# Learning what a phosphohistidine phosphatase wants from a minibinder

The target is a phosphohistidine phosphatase from Cytophagales.

Target sequence: MARWLYLMRHAQSAERQSGQHDKDRDLTGTGMKEAATIGHFLKKNNYDVDLIVSSAAKRAESTARLVHGILNLKTEIHVEESLYEASVRNLLELTCGLDDGFKNILLIGHNPYISYFAELLTKAEIGSMATAGLVSIQFEISKWAEVTEGSGSFENYIHPSIIE

Starting minibinder sequence: MIYDFDPLEREFSLRFMRREFPDVSDDEINDDVVDDFIDYLNDPDGDVDDFVKKNPGFDKEDVEKYAKNMDQ

Predicted complex (target, then binder):
């Protein structure tokens, strides 16, 4: 039984403004286009996404909202506060705790940890993910709790500059 | 700010740095260099000049470019 985890780095974000909290930084116009490009790619290629799990950072939520809208998903975006400053270990623990009722999950997070996590799960040499970059990982598992280091099959890495 | 680093973060940071800085020998990219870079990346007041002063084998512009790619 296959489960899919899509790891996505939030899209390009504005630099922190004077007095602004980091978590309140939002997407640039370019970042909005990046997120839309990925959303349209997923739709055009008939990706099944059952749930979007997003970091609480505004830039991640905005990325999630754009992709969610383009895919016309029925499920609400799940905002996960612990993703904002998640270590690689935290990402693994969160993934193992995902709701088994959702088989195809898009997780939107932050570098460097999301890039490290992609390599932890697949043992593939993927590198630092570009903004709005998305890694597709397949698991042959019946429950998310079965996820461990090296248990995922690397399928694809896409980012806006290679799918224009 | 100085953090006690997760062993997984150090392991992956080392692996990524060795790939991203091919002109710096693997012997020069050790645990101390990785810790210096993690400190630089995570410190809001971090100064790339301090990093390259401690680690003179690195080119400042390459470090800045890599750090920007790894930015949260």
């Amino acid at each position: 039984m296959a489960r899919w985890l899509y790891l996505m780095r939030h899209a390009q974000s504005a630099e922190r403004q004077s007095g602004q909290h980091d978590k309140d930084r939002d997407l640039t116009g370019t970042g909005m286009k990046e997120a839309a490009t990925i959303g349209h790619f997923l739709k055009k290629n008939n990706y099944d996404v059952d749930l979007i799990v997003s970091s609480a950072a505004k830039r991640a939520e905005s990325t999630a909202r754009l992709v969610h809208g383009i895919l016309n998903l029925k499920t609400e975006i799940h905002v996960e506060e612990s993703l904002y400053e998640a270590s690689v270990r935290n990402l693994l623990e969160l993934t193992c705790g995902l709701d088994d009722g959702f088989k195809n999950i898009l997780l939107i997070g932050h570098n460097p940890y999301i890039s490290y996590f992609a390599e932890l799960l697949t043992k593939a040499e993927i590198g630092s993910m570009a903004t709005a970059g998305l890694v597709s990982i397949q698991f042959e598992i019946s429950k998310w709790a079965e996820v461990t280091e090296g248990s995922g099959s690397f399928e694809n890495y896409i980012h806006p500059s290679i799918i224009e | 700010m100085i953090y006690d680093f997760d062993p997984l973060e150090r392991e992956f940071s080392l692996r990524f740095m060795r790939r991203e800085f091919p002109d710096v020998s693997d012997d020069e990219i050790n645990d101390d260099v990785v810790d210096d870079f993690i400190d630089y990346l995570n410190d809001p007041d971090g100064d790339v000049d301090d990093f390259v002063k401690k680690n003179p084998g690195f080119d400042k512009e390459d470090v800045e470019k890599y750090a920007k790619n790894m930015d949260q």

The structures below are models, and every change in binding is a computed prediction, not a laboratory measurement.

## 1. Trial 1: p.Phe16Tyr

Problem: Phe16 sits on the binder's first helix. What happens when its ring gains a hydroxyl through p.Phe16Tyr?

Solution: The swap underperforms the parent in silico, so Phe16 stays. In the parent, Phe16 packs against target residues Ser115, Tyr116, Glu119, Gly127 and Ser128. Tyr16 keeps all of that packing and adds hydrogen bonds to Glu119 and to the backbone of Ser115 and Gly127. Extra bonds do not bring a better prediction here; perhaps the polar hydroxyl costs more in this packed spot than its bonds return.

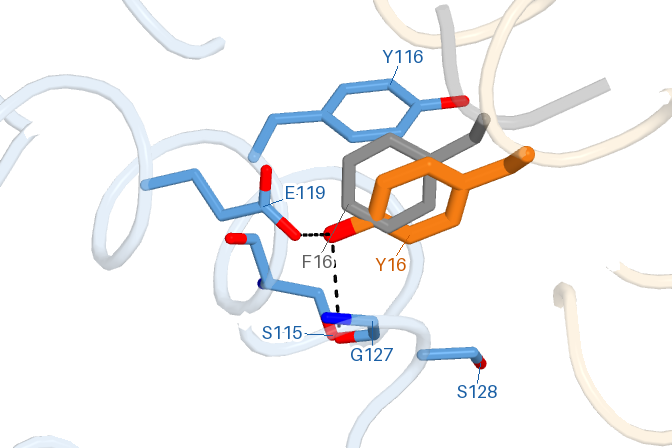
Close-up of p.Phe16Tyr, with the old side chain in gray, the new one in orange and target residues Ser115, Tyr116, Glu119, Gly127 and Ser128 in blue. Each close-up shows one of several predicted models, with close polar atoms joined by dashes; the description keeps to bonds found in a majority of the models.

## 2. Trial 2: p.Arg15Lys

Problem: Arg15 is the neighbor of Phe16 on helix 1. Does it matter which positively charged side chain stands there, as p.Arg15Lys asks?

Solution: The swap is predicted to be harmless, with no real gain, and the parent is kept. Neither Arg15 nor Lys15 holds a lasting contact with the target. The charge is also the same before and after, so a flat result is what one would expect.

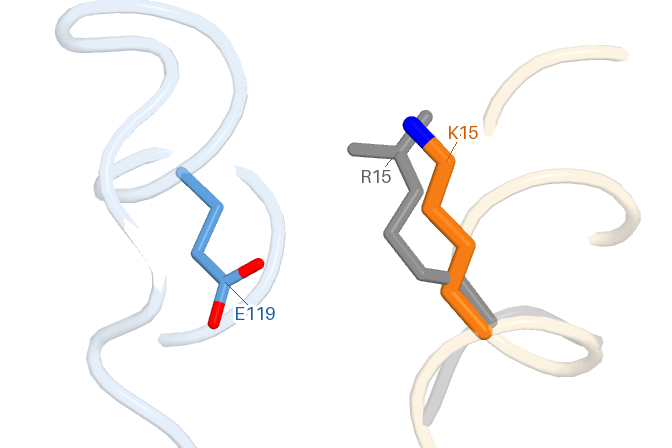
Close-up of p.Arg15Lys, with target residue Glu119 drawn.

## 3. Trial 3: p.Phe16Leu

Problem: Back at position 16, can a smaller greasy side chain do the job of the aromatic ring? The swap is p.Phe16Leu.

Solution: The predicted effect is strongly negative, and Phe16 stays. The parent's ring touches Ser115, Tyr116, Glu119, Gly127 and Ser128, while with Leu16 the model no longer settles on a trustworthy placement for the binder, so no new contacts can be read. Leucine is nonpolar too, which suggests that greasiness alone is not enough and that the size or flatness of the ring matters.

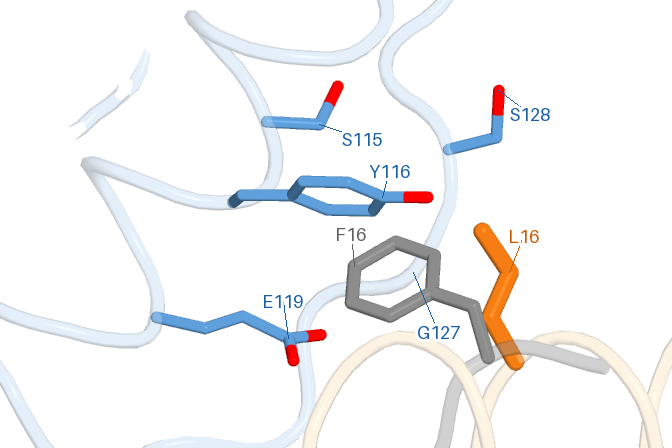
Close-up of p.Phe16Leu, with target residues Ser115, Tyr116, Glu119, Gly127 and Ser128 drawn.

## 4. Trial 4: p.Phe12Asp

Problem: Phe12 lies one helical turn before Phe16. How does the interface respond to a small, negatively charged side chain there, p.Phe12Asp?

Solution: This swap is predicted to be very harmful, and it is not carried forward. Phe12 packs against the target's Tyr116, Glu119 and Leu120. With Asp12, the predicted complex loses its confident arrangement. A likely reason is that aspartate gives up the ring's nonpolar surface and brings a negative charge toward Glu119, which is negative as well.

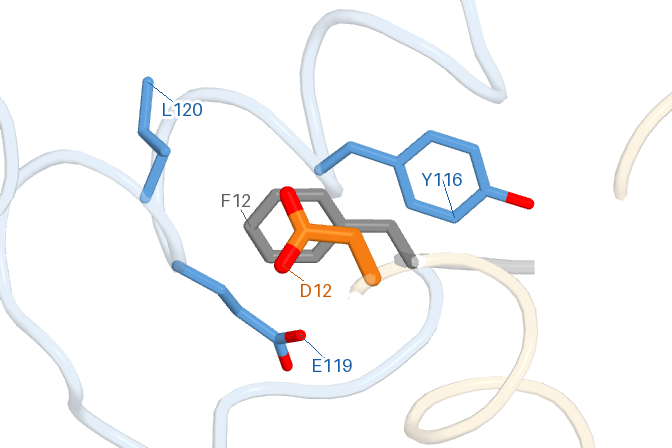
Close-up of p.Phe12Asp, with target residues Tyr116, Glu119 and Leu120 drawn.

## 5. Trial 5: p.Phe16Thr

Problem: What if position 16 holds a short side chain that is partly polar, as in p.Phe16Thr?

Solution: It falls far behind the parent in silico, and Phe16 remains. The ring's packing on Ser115, Tyr116, Glu119, Gly127 and Ser128 has no readable replacement, because the model gives no dependable pose with Thr16. Threonine is probably too small to cover the surface that phenylalanine covers.

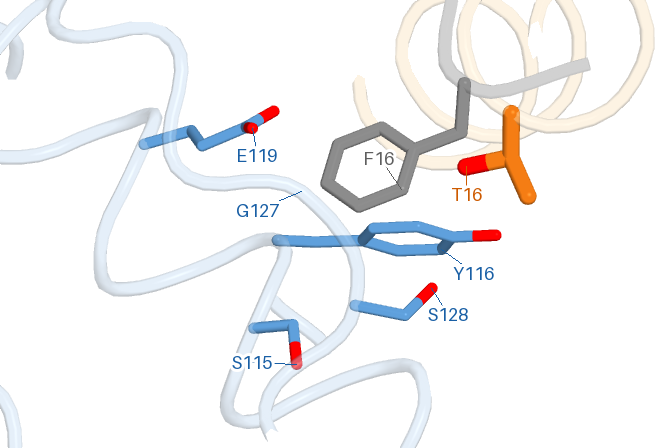
Close-up of p.Phe16Thr, with target residues Ser115, Tyr116, Glu119, Gly127 and Ser128 drawn.

## 6. Trial 6: p.Glu20Asp

Problem: Glu20 sits further along helix 1, one turn past Phe16. Does shortening this acid by one carbon, p.Glu20Asp, change anything?

Solution: The predicted effect is neutral, and the parent stays as it was. Glu20 makes no steady contact with the target, and Asp20 only grazes Ser128. Some contacts shift elsewhere: the binder's Leu8 now reaches Leu120, for instance, while Glu9 loses its hydrogen bond to Tyr113. The negative charge is kept, which fits the flat result.

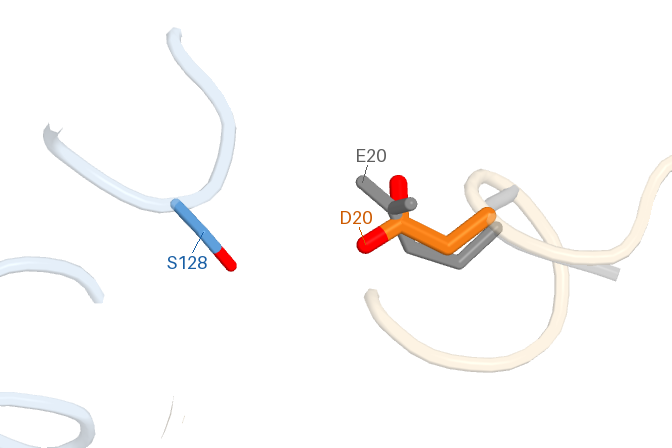
Close-up of p.Glu20Asp, with target residue Ser128 drawn.

## 7. Trial 7: p.Glu20Ile

Problem: The same position can also be made nonpolar. What does p.Glu20Ile do?

Solution: It underperforms by a wide margin in silico, and Glu20 is kept. Neither side chain has a steady target contact, so the direct contacts do not explain the drop. Elsewhere, Met70 stops packing on Ser128, yet Arg15 gains a salt bridge with Glu119. One possible reading is that this spot tolerates an acid but not an exposed greasy side chain.

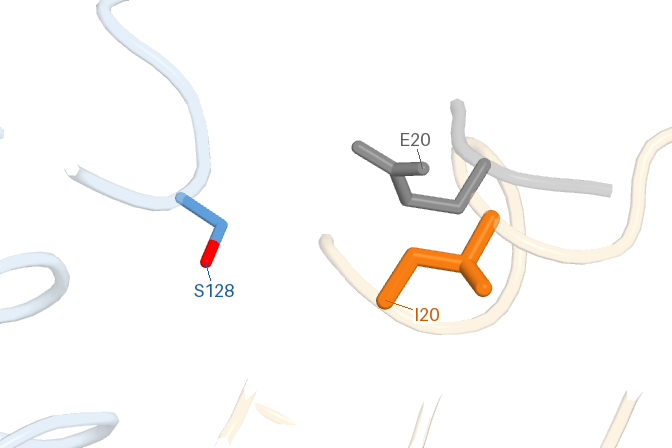
Close-up of p.Glu20Ile, with target residue Ser128 drawn.

## 8. Trial 8: p.Asn69Lys

Problem: Asn69 is on the binder's last helix, near the end of the chain. Does a long, positively charged side chain help there, as in p.Asn69Lys?

Solution: It is predicted to be harmless but no improvement, so Asn69 stays. The residue's backbone hydrogen bonds to the target's Arg9 and Asn111 before the swap and after it. Lys69 adds no side-chain contact, which may be why little changes.

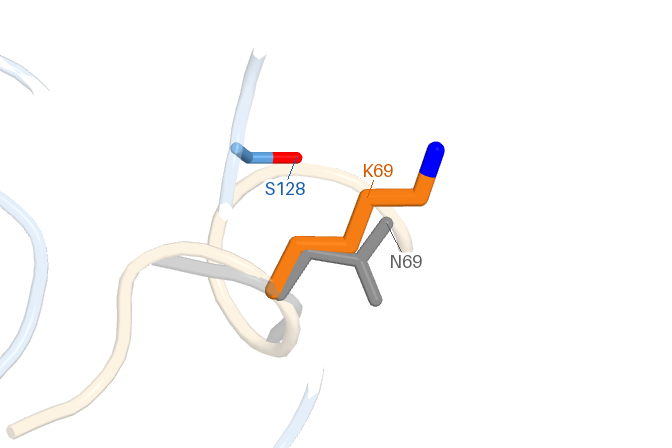
Close-up of p.Asn69Lys, with target residue Ser128 drawn.

## 9. Trial 9: p.Asn69Asp

Problem: Would the opposite charge behave differently at this position? The swap is p.Asn69Asp.

Solution: It comes out level with the parent, which is retained. Again the backbone bonds to Arg9 and Asn111 survive, and again the new side chain finds no contact of its own. Since neither charge moves the prediction, charge seems to matter little at position 69.

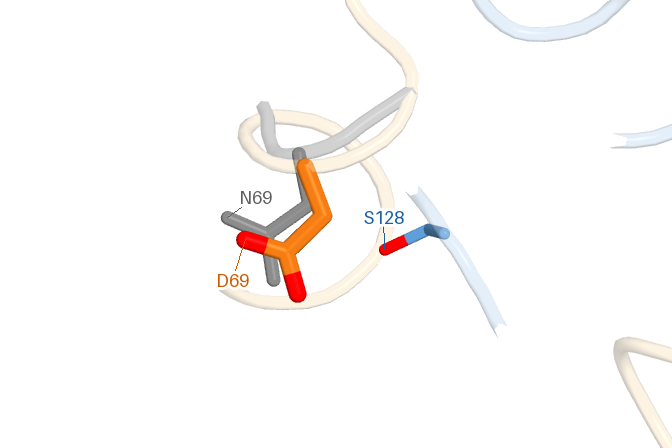
Close-up of p.Asn69Asp, with target residue Ser128 drawn.

## 10. Trial 10: p.Asn69Leu

Problem: What does a nonpolar side chain do at position 69, with p.Asn69Leu?

Solution: The swap outperforms the parent in silico and is carried forward. The backbone bonds to Arg9 and Asn111 remain, and Leu69 now also packs on the target's Ser128, a contact that the asparagine, lysine and aspartate versions all lack. That added packing is a plausible source of the gain. Other contacts move too: Glu9 picks up Ser87 but loses its hydrogen bond to Tyr113, and Met70 lets go of Tyr116 and Ser128.

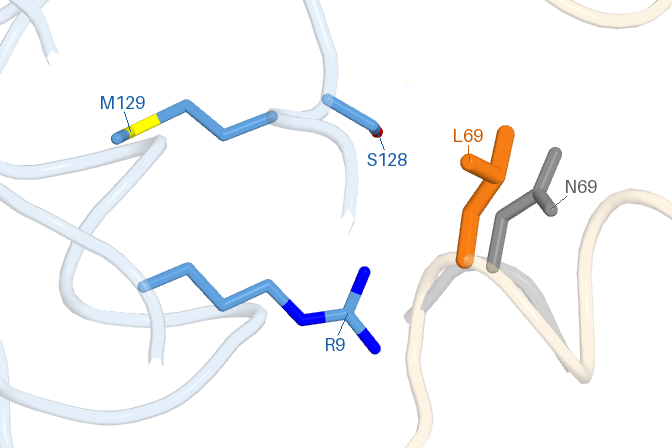
Close-up of p.Asn69Leu, with target residues Arg9, Ser128 and Met129 drawn.

## 11. Trial 11: p.Phe16Lys

Problem: Glu119 lies beside position 16. Can a positive charge there, p.Phe16Lys, make up for the missing ring?

Solution: The predicted effect is heavily negative, and the parent keeps Phe16. The ring's contacts with Ser115, Tyr116, Glu119, Gly127 and Ser128 give way to a model with no reliable binding pose. Any attraction between Lys16 and Glu119 apparently does not repay the loss of aromatic packing.

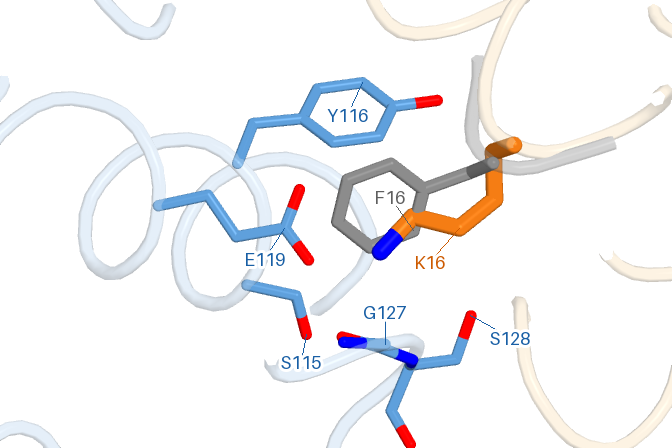
Close-up of p.Phe16Lys, with target residues Ser115, Tyr116, Glu119, Gly127 and Ser128 drawn.

## 12. Trial 12: p.Pro22Lys

Problem: Pro22 sits in the loop after helix 1. Does p.Pro22Lys matter at a position away from the target?

Solution: It is predicted to be helpful, and Lys22 joins Leu69 in the parent. The contacts do not explain why. Neither Pro22 nor Lys22 steadily touches the target, and the changes elsewhere are losses: Leu8 no longer packs on Val88, and Ser13 drops a hydrogen bond to Tyr116.

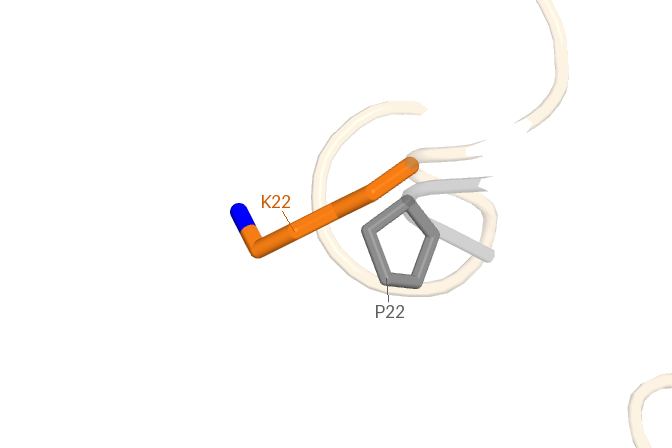
Close-up of p.Pro22Lys, where no target residue is near enough to be drawn.

## 13. Trial 13: p.Glu9Ile

Problem: Glu9 is near the start of helix 1. Can a nonpolar side chain replace this acid, as in p.Glu9Ile?

Solution: The swap is predicted to be very harmful, and Glu9 stays. In the parent, Glu9 packs on the target's Ser87, Val88 and Tyr113 and hydrogen bonds to the backbone of Val88. Ile9 still packs on Val88 and Tyr113 but loses Ser87 and the hydrogen bond. Isoleucine cannot make that bond with its side chain, which probably accounts for part of the drop.

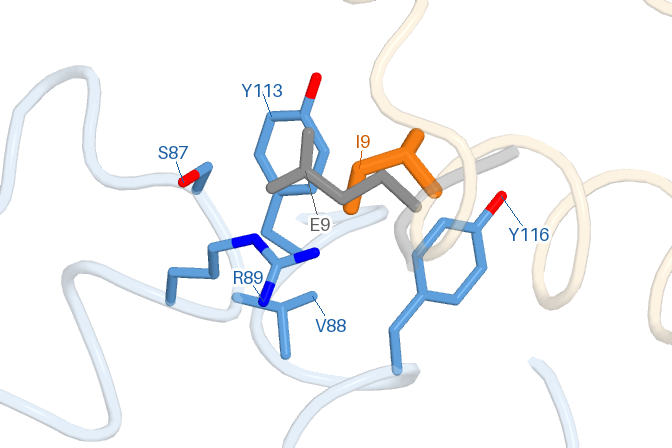
Close-up of p.Glu9Ile, with target residues Ser87, Val88, Arg89, Tyr113 and Tyr116 drawn.

## 14. Trial 14: p.Met70Arg

Problem: Met70 lies in the binder's tail, just after Leu69. What does a long, charged side chain do there, p.Met70Arg?

Solution: It trails the parent badly in silico, and Met70 is kept. Met70 packs on the target's Pro112, and with Arg70 the model cannot place the complex with confidence. A charged group is likely a poor partner for nonpolar proline.

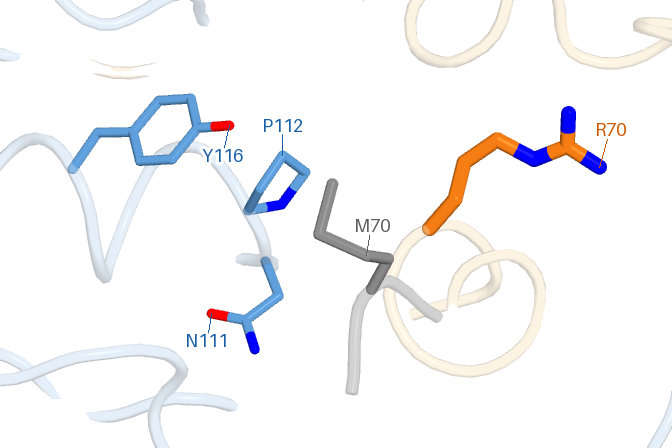
Close-up of p.Met70Arg, with target residues Asn111, Pro112 and Tyr116 drawn.

## 15. Trial 15: p.Phe12Met

Problem: Can a flexible, nonpolar side chain stand in for the ring at position 12, with p.Phe12Met?

Solution: The predicted effect is negative, and Phe12 stays. The ring packs on Tyr116, Glu119 and Leu120, while Met12 holds only Tyr116. Ser13 gains a hydrogen bond to Tyr116, but that does not rescue the prediction. Methionine keeps the greasy character without the broad ring, which may be why it reaches less of the surface.

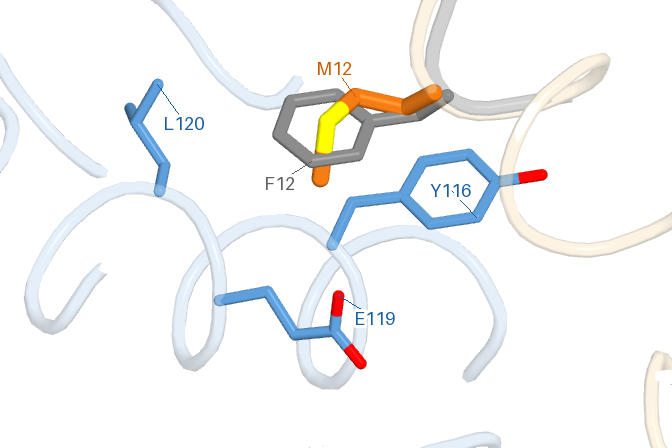
Close-up of p.Phe12Met, with target residues Tyr116, Glu119 and Leu120 drawn.

## 16. Trial 16: p.Met70Phe

Problem: How does an aromatic ring fare in the tail at position 70, with p.Met70Phe?

Solution: The swap outperforms the parent in silico, so Phe70 is carried forward alongside Leu69 and Lys22. Phe70 packs on Pro112, just as Met70 does, and a flat ring often suits a proline. Yet the contact itself is unchanged in kind, and other parts shift: Met1 gains a backbone hydrogen bond to Asp22 and packing on Tyr84 and His110, while Asp6 loses a salt bridge with Arg89. The source of the gain is therefore uncertain.

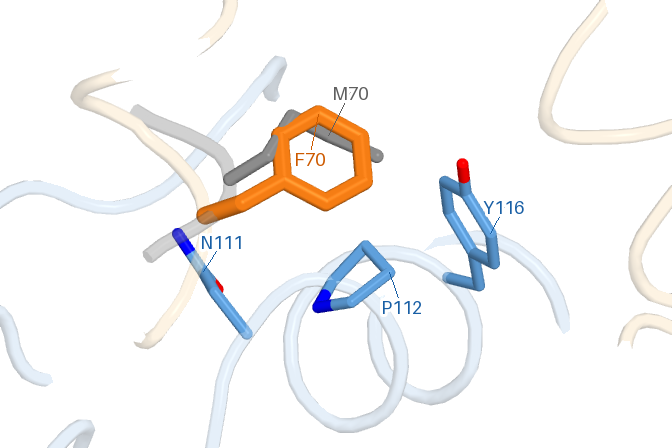
Close-up of p.Met70Phe, with target residues Asn111, Pro112 and Tyr116 drawn.

## 17. Trial 17: p.Asp4Lys

Problem: Asp4 is in the loop that leads into helix 1. Does reversing its charge with p.Asp4Lys alter the prediction?

Solution: The swap is predicted to be harmless, without improving on the parent, and Asp4 stays. Asp4 has only a marginal contact with the target's Tyr113, whereas Lys4 hydrogen bonds to it through its backbone. A backbone bond does not depend directly on side-chain charge, and here it brings no predicted benefit.

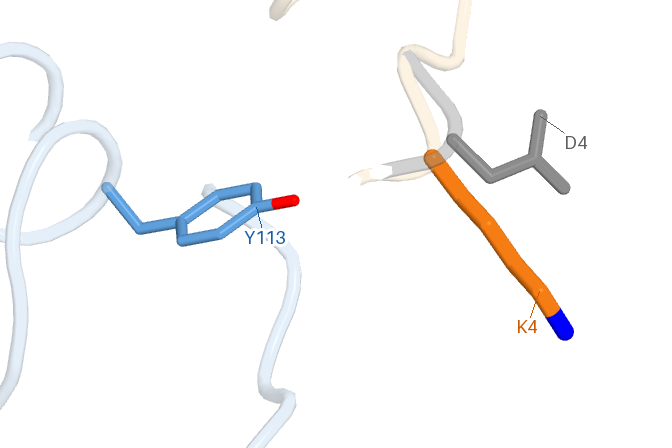
Close-up of p.Asp4Lys, with target residue Tyr113 drawn.

## The best design

The best design is the parent left by trial 16, which carries p.Pro22Lys/p.Asn69Leu/p.Met70Phe. It is predicted to bind far better than the starting design, and its modelled interface is confident.

Final minibinder sequence: MIYDFDPLEREFSLRFMRREFKDVSDDEINDDVVDDFIDYLNDPDGDVDDFVKKNPGFDKEDVEKYAKLFDQ

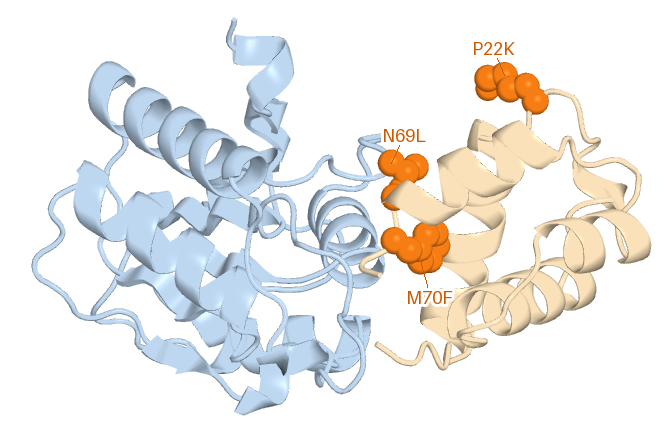
The whole final complex, with the target in pale blue, the binder in pale orange and the side chains that differ from the start as orange spheres.

## What this target wants from a binder

The predictions favor an aromatic anchor on helix 1. Position 16 wants phenylalanine against Ser115, Tyr116, Glu119, Gly127 and Ser128: leucine, threonine and lysine all fare far worse, and even tyrosine falls behind. Position 12 also wants phenylalanine, with methionine a weaker substitute and aspartate one to avoid. Position 9 favors glutamate, which can pack and hydrogen bond together, over isoleucine.

In the tail, position 69 favors leucine, which reaches Ser128, while charged residues there are merely neutral. Position 70 favors phenylalanine over methionine beside Pro112, and arginine is best avoided.

Away from the main contacts, positions 4 and 15 tolerate the swaps tried. Position 20 accepts either acid but not isoleucine, and lysine at position 22 is favored for reasons the contacts do not show.